Side-chain changes in a nanobody against nucleoid-associated protein BP1550

The target was nucleoid-associated protein BP1550: MMKGQLAGLMRQAQQMQENMKKAQDALAEIQVEGAAGGGLVKVTMTCRHDVKRVAIDASLLGEDKDMLEDLVAAAFNDALRKAEATSQEKMASVTAGMPLPPGMKLPF

The starting nanobody, numbered sequentially along its chain, was: QVQLVESGGGLVQPGRSLRLSCAASGYTRRASFMAWYRQAPGKQRELVASILSSGKTKYADSVKGRFTISRDNGKNTVYLQMNSLKPEDTAVYYCNVNDPRYWGQGTQVTVSS

A model of the two together, with the target as the first chain:
């Protein structure tokens, strides 16, 4: 590779790394909502998995404890799936904005 | 792993009845929440009725007094008895349990003269 091509490749890689760090930091501010039992339990968390709220419909508070626990688990798993999907979409937009040189892999 | 199989749909005249069933497999114990949803052409999927393992039920306003949800905890099976069917009940009916990820193929209900 000629010296000018290598320098350009290095600058592209550095910009990609900077953009990826910015995107990862931004994930902490993106919230998603998971739900289960038709919305009887809702969980809000960030894409860095910081849980902000668990909302439980009052109709569940007098019911079977096992039912509540199952629905809470399902709502958390739904929130986690949405957080992962959102994180993947965010990181994909970083790579779409700066094409990778041939043979280069993303560090994440 | 979890599979949902809906059945009992068909073509019926207004005022008639249908009974839907849905078997949920892949659970090691009873499902805590079971529900029926429906989706008419060009519309979003909407909750029709739900039932908790305790037997407590909830209904959409549009079906109250006409539809009855029930369940067999031993079989993890949910039923929807649909009486006094109207053309606006025409939709694909889906069952769902606890986890919103799992849906079956649905069963078509068509209410038409």
């Amino acid at each position: 590779m000629m010296k000018g091509q290598l320098a350009g490749l290095m600058r592209q890689a550095q910009q990609m790394q900077e953009n990826m760090k910015k995107a990862q930091d931004a994930l902490a501010e993106i919230q998603v909502e998971g739900a289960a039992g038709g919305g009887l339990v809702k969980v809000t968390m960030t894409c860095r998995h910081d849980v902000k709220r668990v909302a439980i419909d009052a109709s569940l508070l007098g019911e079977d404890k096992d039912m509540l626990e199952d629905l809470v688990a399902a709502a958390f798993n739904d929130a986690l799936r949405k957080a992962e999907a959102t994180s993947q979409e965010k990181m994909a937009s970083v790579t779409a904005g700066m094409p990778l040189p041939p043979g280069m892999k993303l560090p994440f | 792993q979890v599979q949902l199989v809906e059945s009992g749909g068909g073509l019926v005249q207004p005022g008639r009845s249908l009974r839907l069933s849905c078997a949920a497999s892949g659970y090691t114990r009873r499902a805590s929440f079971m529900a029926w949803y429906r989706q008419a052409p060009g519309k979003q999927r909407e909750l029709v009725a739900s039932i908790l393992s305790s037997g407590k039920t909830k209904y959409a306003d549009s079906v109250k007094g006409r539809f009855t949800i029930s369940r067999d905890n031993g079989k993890n099976t949910v039923y929807l008895q649909m009486n006094s069917l109207k053309p606006e009940d025409t939709a694909v009916y889906y069952c769902n349990v606890n986890d919103p990820r799992y849906w079956g193929q649905g069963t078509q209900v068509t209410v038409s003269s």

Every structure and every effect on binding described here came from computation, not from experiment.

Round 1. The starting nanobody, as the first working design, received F to Y at position 33 and P to L at position 100. Its F33 had rested against target G37, G38 and L40, and its P100 against target D78. The variant was predicted to bind less tightly and was set aside. It had no reliable pose, so neither change could be singled out.

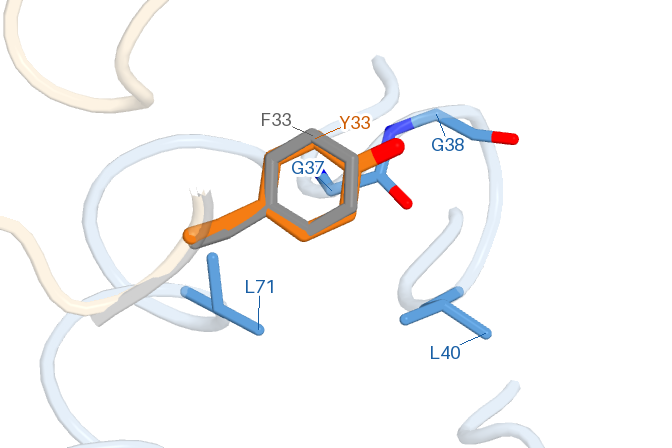
F to Y at position 33 near target G37, G38 and L40, with the old side chain gray, the new one orange and target residues blue. Here and below, any dashes link polar atoms that lie close in one sampled model; some don't hold up in repeat predictions, and the text doesn't count them.

Round 2. The changes were R to Y at position 30, S to V at 54 and D to Y at 99. Binder R30 and D99 had formed salt bridges with target D64 and R81, respectively, while S54 hydrogen-bonded to target E63. The prediction classed the mutant as affinity-reducing. Its placement was uncertain, but removing three polar partners of charged target residues was a plausible cause.

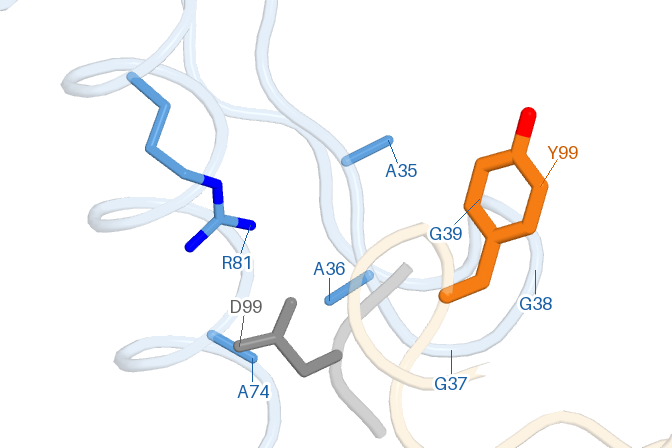
D to Y at position 99, overlaid on the earlier pose, near target A74 and R81.

Round 3. L to K at position 52 replaced a side chain lying against target E63 and M67. The computed result was worse than for the working design. No dependable pose emerged; despite the nearby glutamate, this site may have preferred a nonpolar surface to a positive charge.

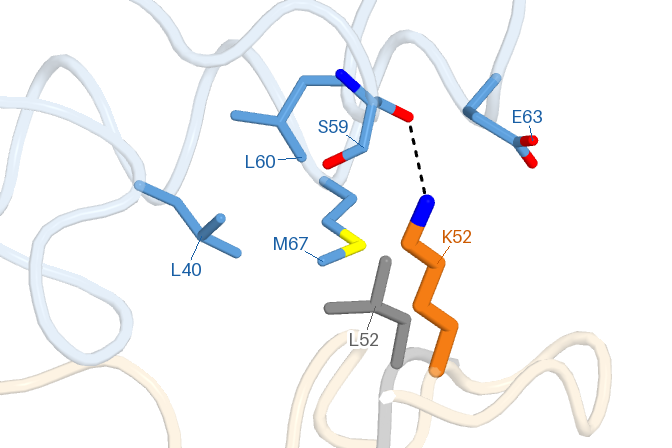
L to K at position 52 near target L40, E63 and M67.

Round 4. This round combined F to W at position 33, L to R at 52 and D to Y at 99. The old residues had met target G37, G38 and L40, target E63 and M67, and target R81, respectively. The binder's predicted hold weakened. Contacts could not be assigned, though a charge at 52 and loss of the acid at 99 were again suspects.

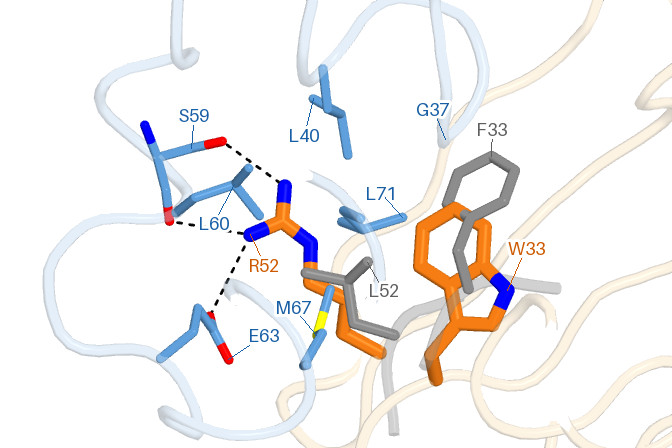
L to R at position 52 and F to W at 33 near target G37, L40, E63 and M67.

Round 5. S to G at position 53 removed a side chain that only grazed target M67. The variant was predicted to bind more tightly and became the working design. The G53 backbone hydrogen-bonded to target E63, binder S32 switched its hydrogen bond from target D70 to the M67 backbone, and binder F33 reached target L71. Glycine's flexibility may have let the loops resettle in this setting.

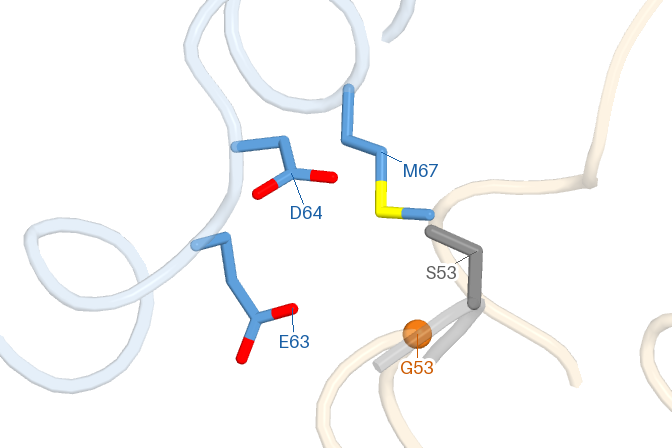
S to G at position 53 near target E63, D64 and M67.

Round 6. The changes were R to K at position 30, L to V at 52 and P to V at 100. Binder R30 had engaged target D64 and M67, L52 target L60 and E63, and P100 target A35, A36 and D78. The mutant was computed to be affinity-reducing. No trustworthy pose was found, but the shorter side chains at 30 and 52 may have lacked reach.

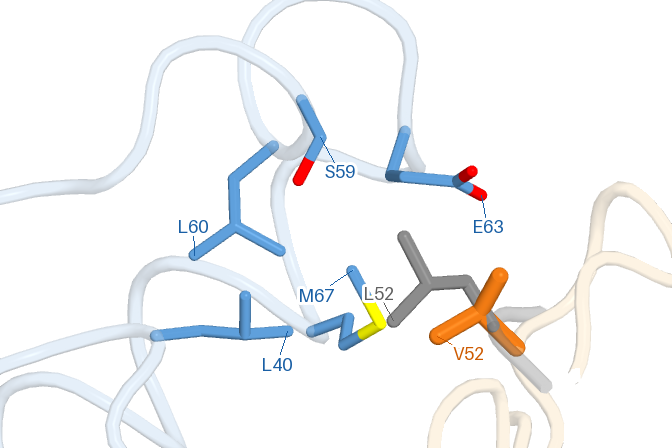
L to V at position 52 near target L60, E63 and M67.

Round 7. S to Y at position 32 came with G to S at 53 and N to L at 98. Binder S32 had contacted target M67 and L71, G53 target E63, and N98 target G37 and L71. Against the working design, the prediction was worse. Crowding by the larger residues at 32 and 98 was possible, although the model was too uncertain to show it.

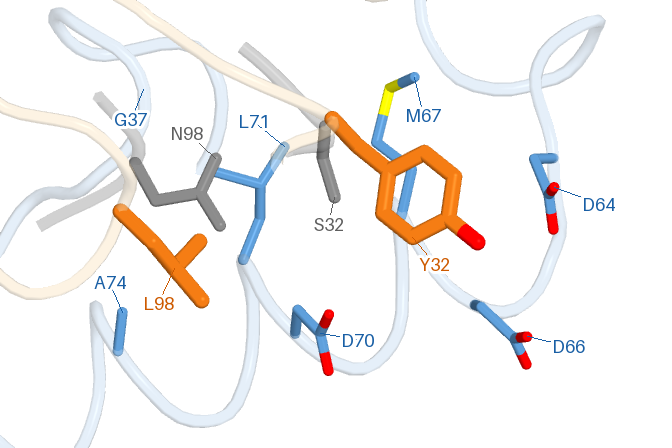
S to Y at position 32 and N to L at 98 near target G37, M67 and L71.

Round 8. S to D at position 32 replaced the serine that touched target M67 and L71 and hydrogen-bonded to the M67 backbone. The modelled hold on the target was weaker. The aspartate still touched M67 but sat close to target D64 and D70, and binder G53 lost its bond to target E63. Repulsion between like charges was the likely reason.

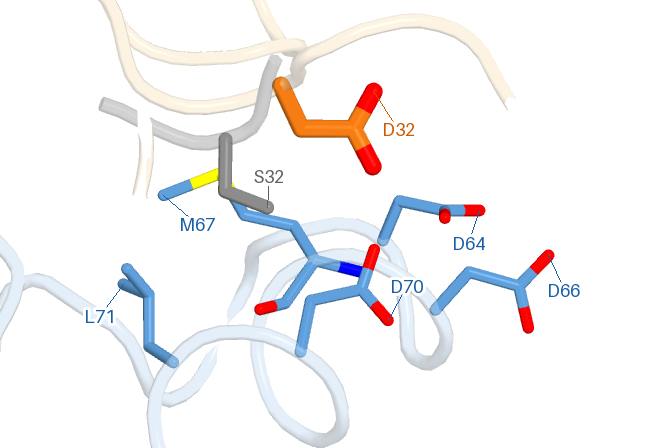
S to D at position 32 near target D64, M67 and D70.

Round 9. L to F at position 52 was paired with N to G at 98. Binder L52 had lain against target L60 and E63, while N98 touched target L71 and shared a backbone hydrogen bond with target G37. Tighter binding was predicted, and both changes were carried forward. F52 spread across target L40, S59, E63 and M67, G98 kept the backbone bond, and binder framework residue Y37 bonded to the backbone of target G38. The broad ring probably covered this patch better, though its contribution was not isolated.

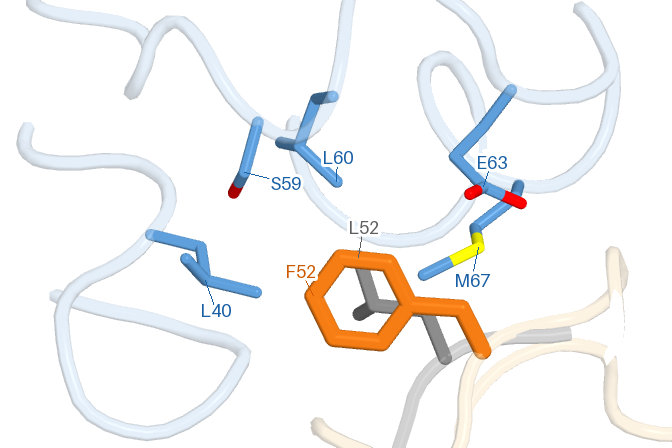
L to F at position 52 near target L40, S59, E63 and M67.

Round 10. F to W at position 52 enlarged the ring that covered target L40, S59, E63 and M67. The prediction was roughly affinity-neutral, so F52 stayed. Tryptophan met the same residues, suggesting that extra ring area added little. Elsewhere, binder R101 shifted from target R81 to N77, and binder D99 lost its salt bridge without an evident net cost.

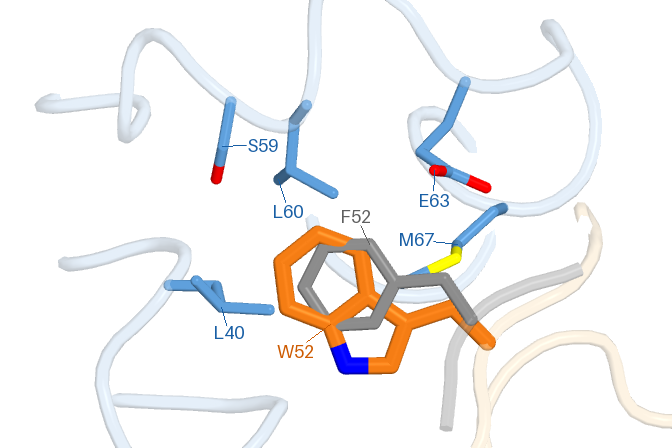
F to W at position 52 near target L40, S59, E63 and M67.

Round 11. D to I at position 99 replaced an acid that touched target A74 and paired with target R81. The computed outcome was far worse than for the working design, with no reliable pose. A branched, nonpolar residue probably suited the arginine's surroundings poorly; given round 10, the missing salt bridge alone was unlikely to explain the drop.

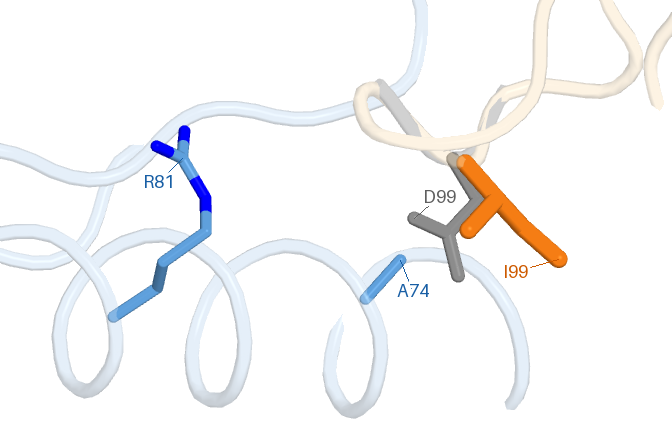
D to I at position 99 near target A74 and R81.

Round 12. R to D at position 101 reversed a positive charge that had lain against the equally positive target R81. The binder's predicted hold became far weaker. D101 formed a salt bridge with that arginine, while binder D99 lost its own. The two acids may have competed for one partner, but the contacts did not explain so large a loss.

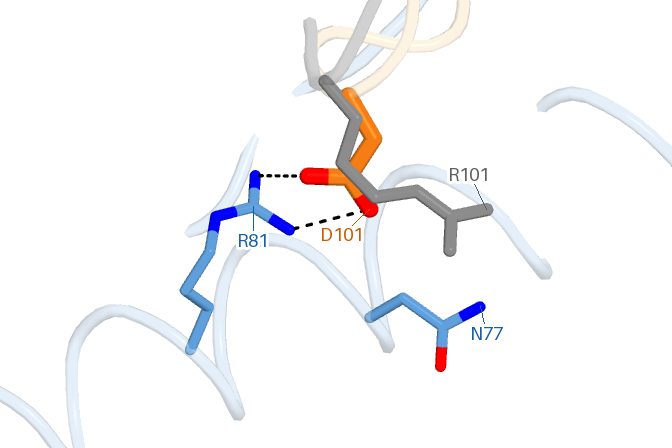
R to D at position 101 near target N77 and R81.

Round 13. The changes were G to A at position 53, G to D at 98 and D to E at 99. Binder G53 had by now only brushed target E63 and M67, G98 bonded to target G37, and D99 met target A74 and R81. The variant was predicted to bind far less tightly. It could not be placed reliably, perhaps because adjacent acids at 98 and 99 disturbed the loop.

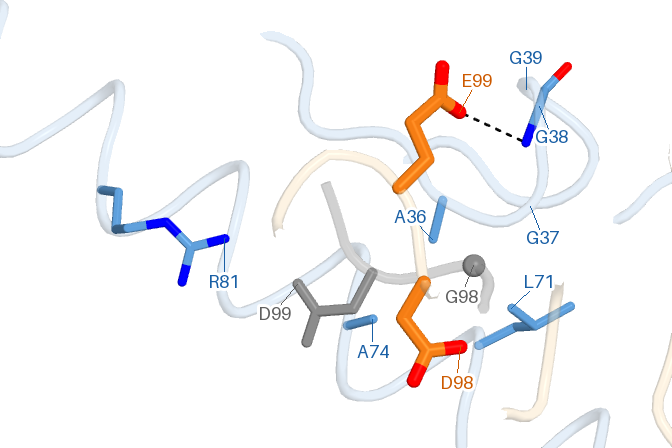
D to E at position 99 and G to D at 98 near target G37, A74 and R81.

Round 14. F to A at position 33 accompanied S to K at 54. Binder F33 had covered target G37, L40 and M67, and S54 had held target E63 through backbone and side chain. The calculation classed the mutant as strongly affinity-reducing. Its contacts remained unresolved, and losing either the ring or the hydroxyl could have been responsible.

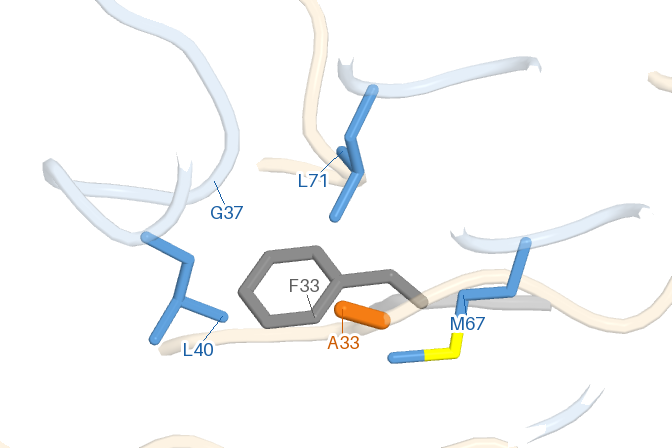
F to A at position 33 near target G37, L40 and M67.

Round 15. This round made G to S at position 53 and R to Q at 101. The glycine had scarcely met target E63 and M67, and the arginine had abutted target R81. The computed result was better, and the pair entered the working design. S53 hydrogen-bonded to target E63 and the D64 backbone, Q101 hydrogen-bonded to target R81, and binder R29 gained a salt bridge with target D66. Glutamine plausibly relieved repulsion, while serine, given up in round 5, may have fitted better beside F52. Neither change was tested alone.

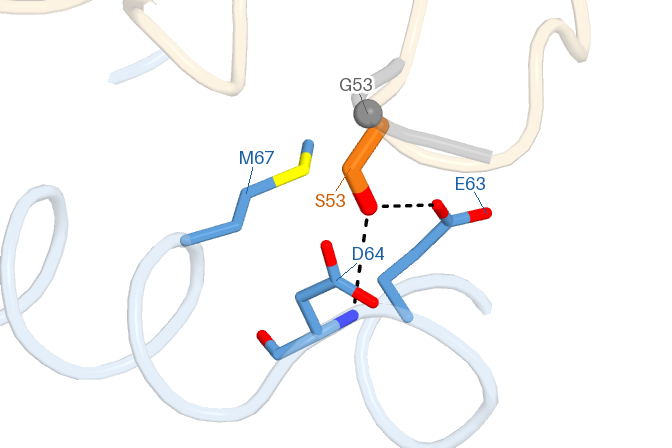
G to S at position 53 near target E63, D64 and M67.

Round 16. S to P at position 53 replaced the serine bonded to target E63 and D64. The modelled hold was weaker. Proline touched only target M67, which binder S32 and F52 no longer reached. Its lack of both a hydroxyl and a backbone NH probably made it a poor partner for this acidic loop.

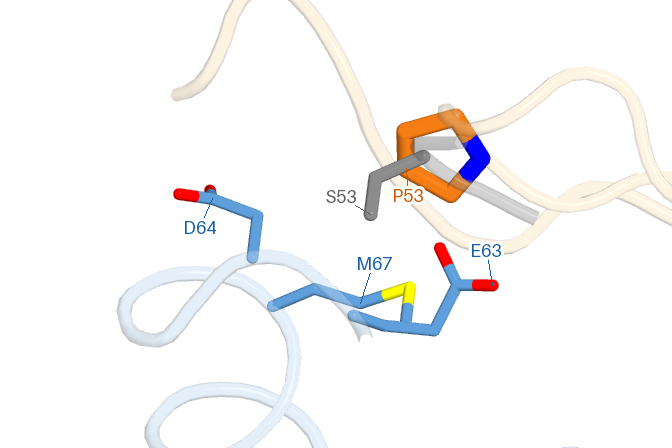
S to P at position 53 near target E63, D64 and M67.

Round 17. The changes were S to K at position 32, F to Y at 33 and V to D at 97. Binder S32 had touched target M67, F33 had covered target G37, L40 and M67, and V97 had only skimmed target L71. The variant was predicted to bind more tightly, and all three were kept. K32 formed salt bridges with target D64 and D66, Y33 added a hydrogen bond to the target G37 backbone and contact with L71, and D97 remained peripheral. A positive charge plausibly suited the acidic patch where aspartate had fared poorly, though the credit could not be divided.

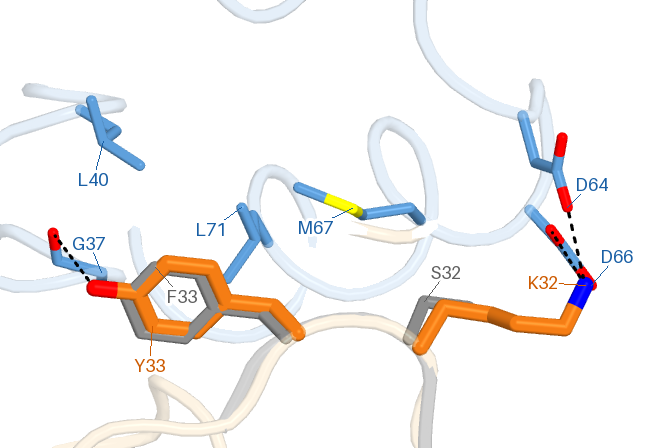
F to Y at position 33 and S to K at 32 near target G37, D64, D66 and L71.

Round 18. P to G at position 100 removed a ring resting on target D78. The mutant was predicted to be strongly affinity-reducing and was dropped. Glycine made no lasting target contact, and binder R29 and K32 both lost their salt bridges to target D66. Proline's rigidity may therefore have helped to position the wider interface.

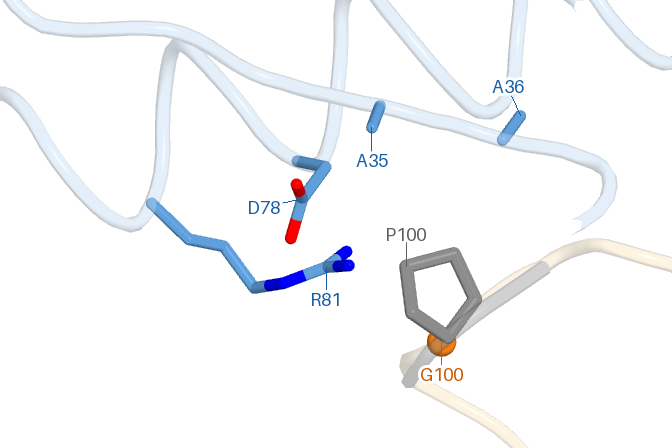
P to G at position 100 near target A35, A36 and D78.

The best design came from round 17. It differed from the start by K32, Y33, F52, D97, G98 and Q101 and was predicted to bind far better, with moderate confidence in the modelled interface.

Its sequence was: QVQLVESGGGLVQPGRSLRLSCAASGYTRRAKYMAWYRQAPGKQRELVASIFSSGKTKYADSVKGRFTISRDNGKNTVYLQMNSLKPEDTAVYYCNDGDPQYWGQGTQVTVSS

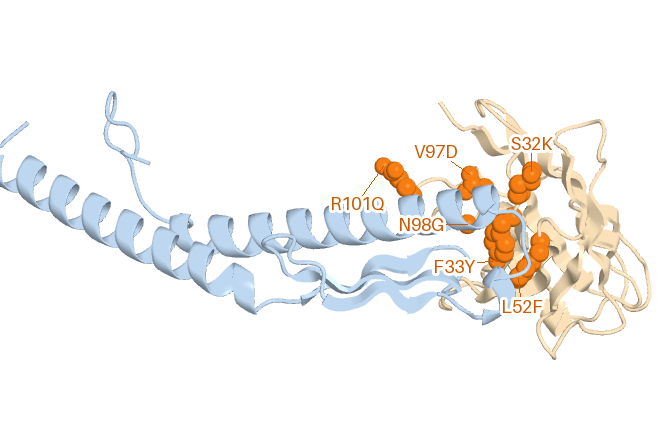
The whole final complex, with the target pale blue, the binder pale orange and side chains that differ from the start as orange spheres.

Overall, the predictions favored positive binder residues, R29 and K32, facing the target's acidic D64, D66 and D70. They favored aromatic rings at binder positions 33 and 52 over target L40 and M67, and small hydrogen-bonding serines at 53 and 54 beside target E63. In the binder's third loop, the preferred arrangement was G98 bonded to the backbone of target G37, a rigid P100 on target D78, and an acidic D99 with a neutral, polar Q101 at target R81. The predictions disfavored an acid at binder position 32 or 101, a positive charge at 52, proline at 53, and replacement of D99 or P100.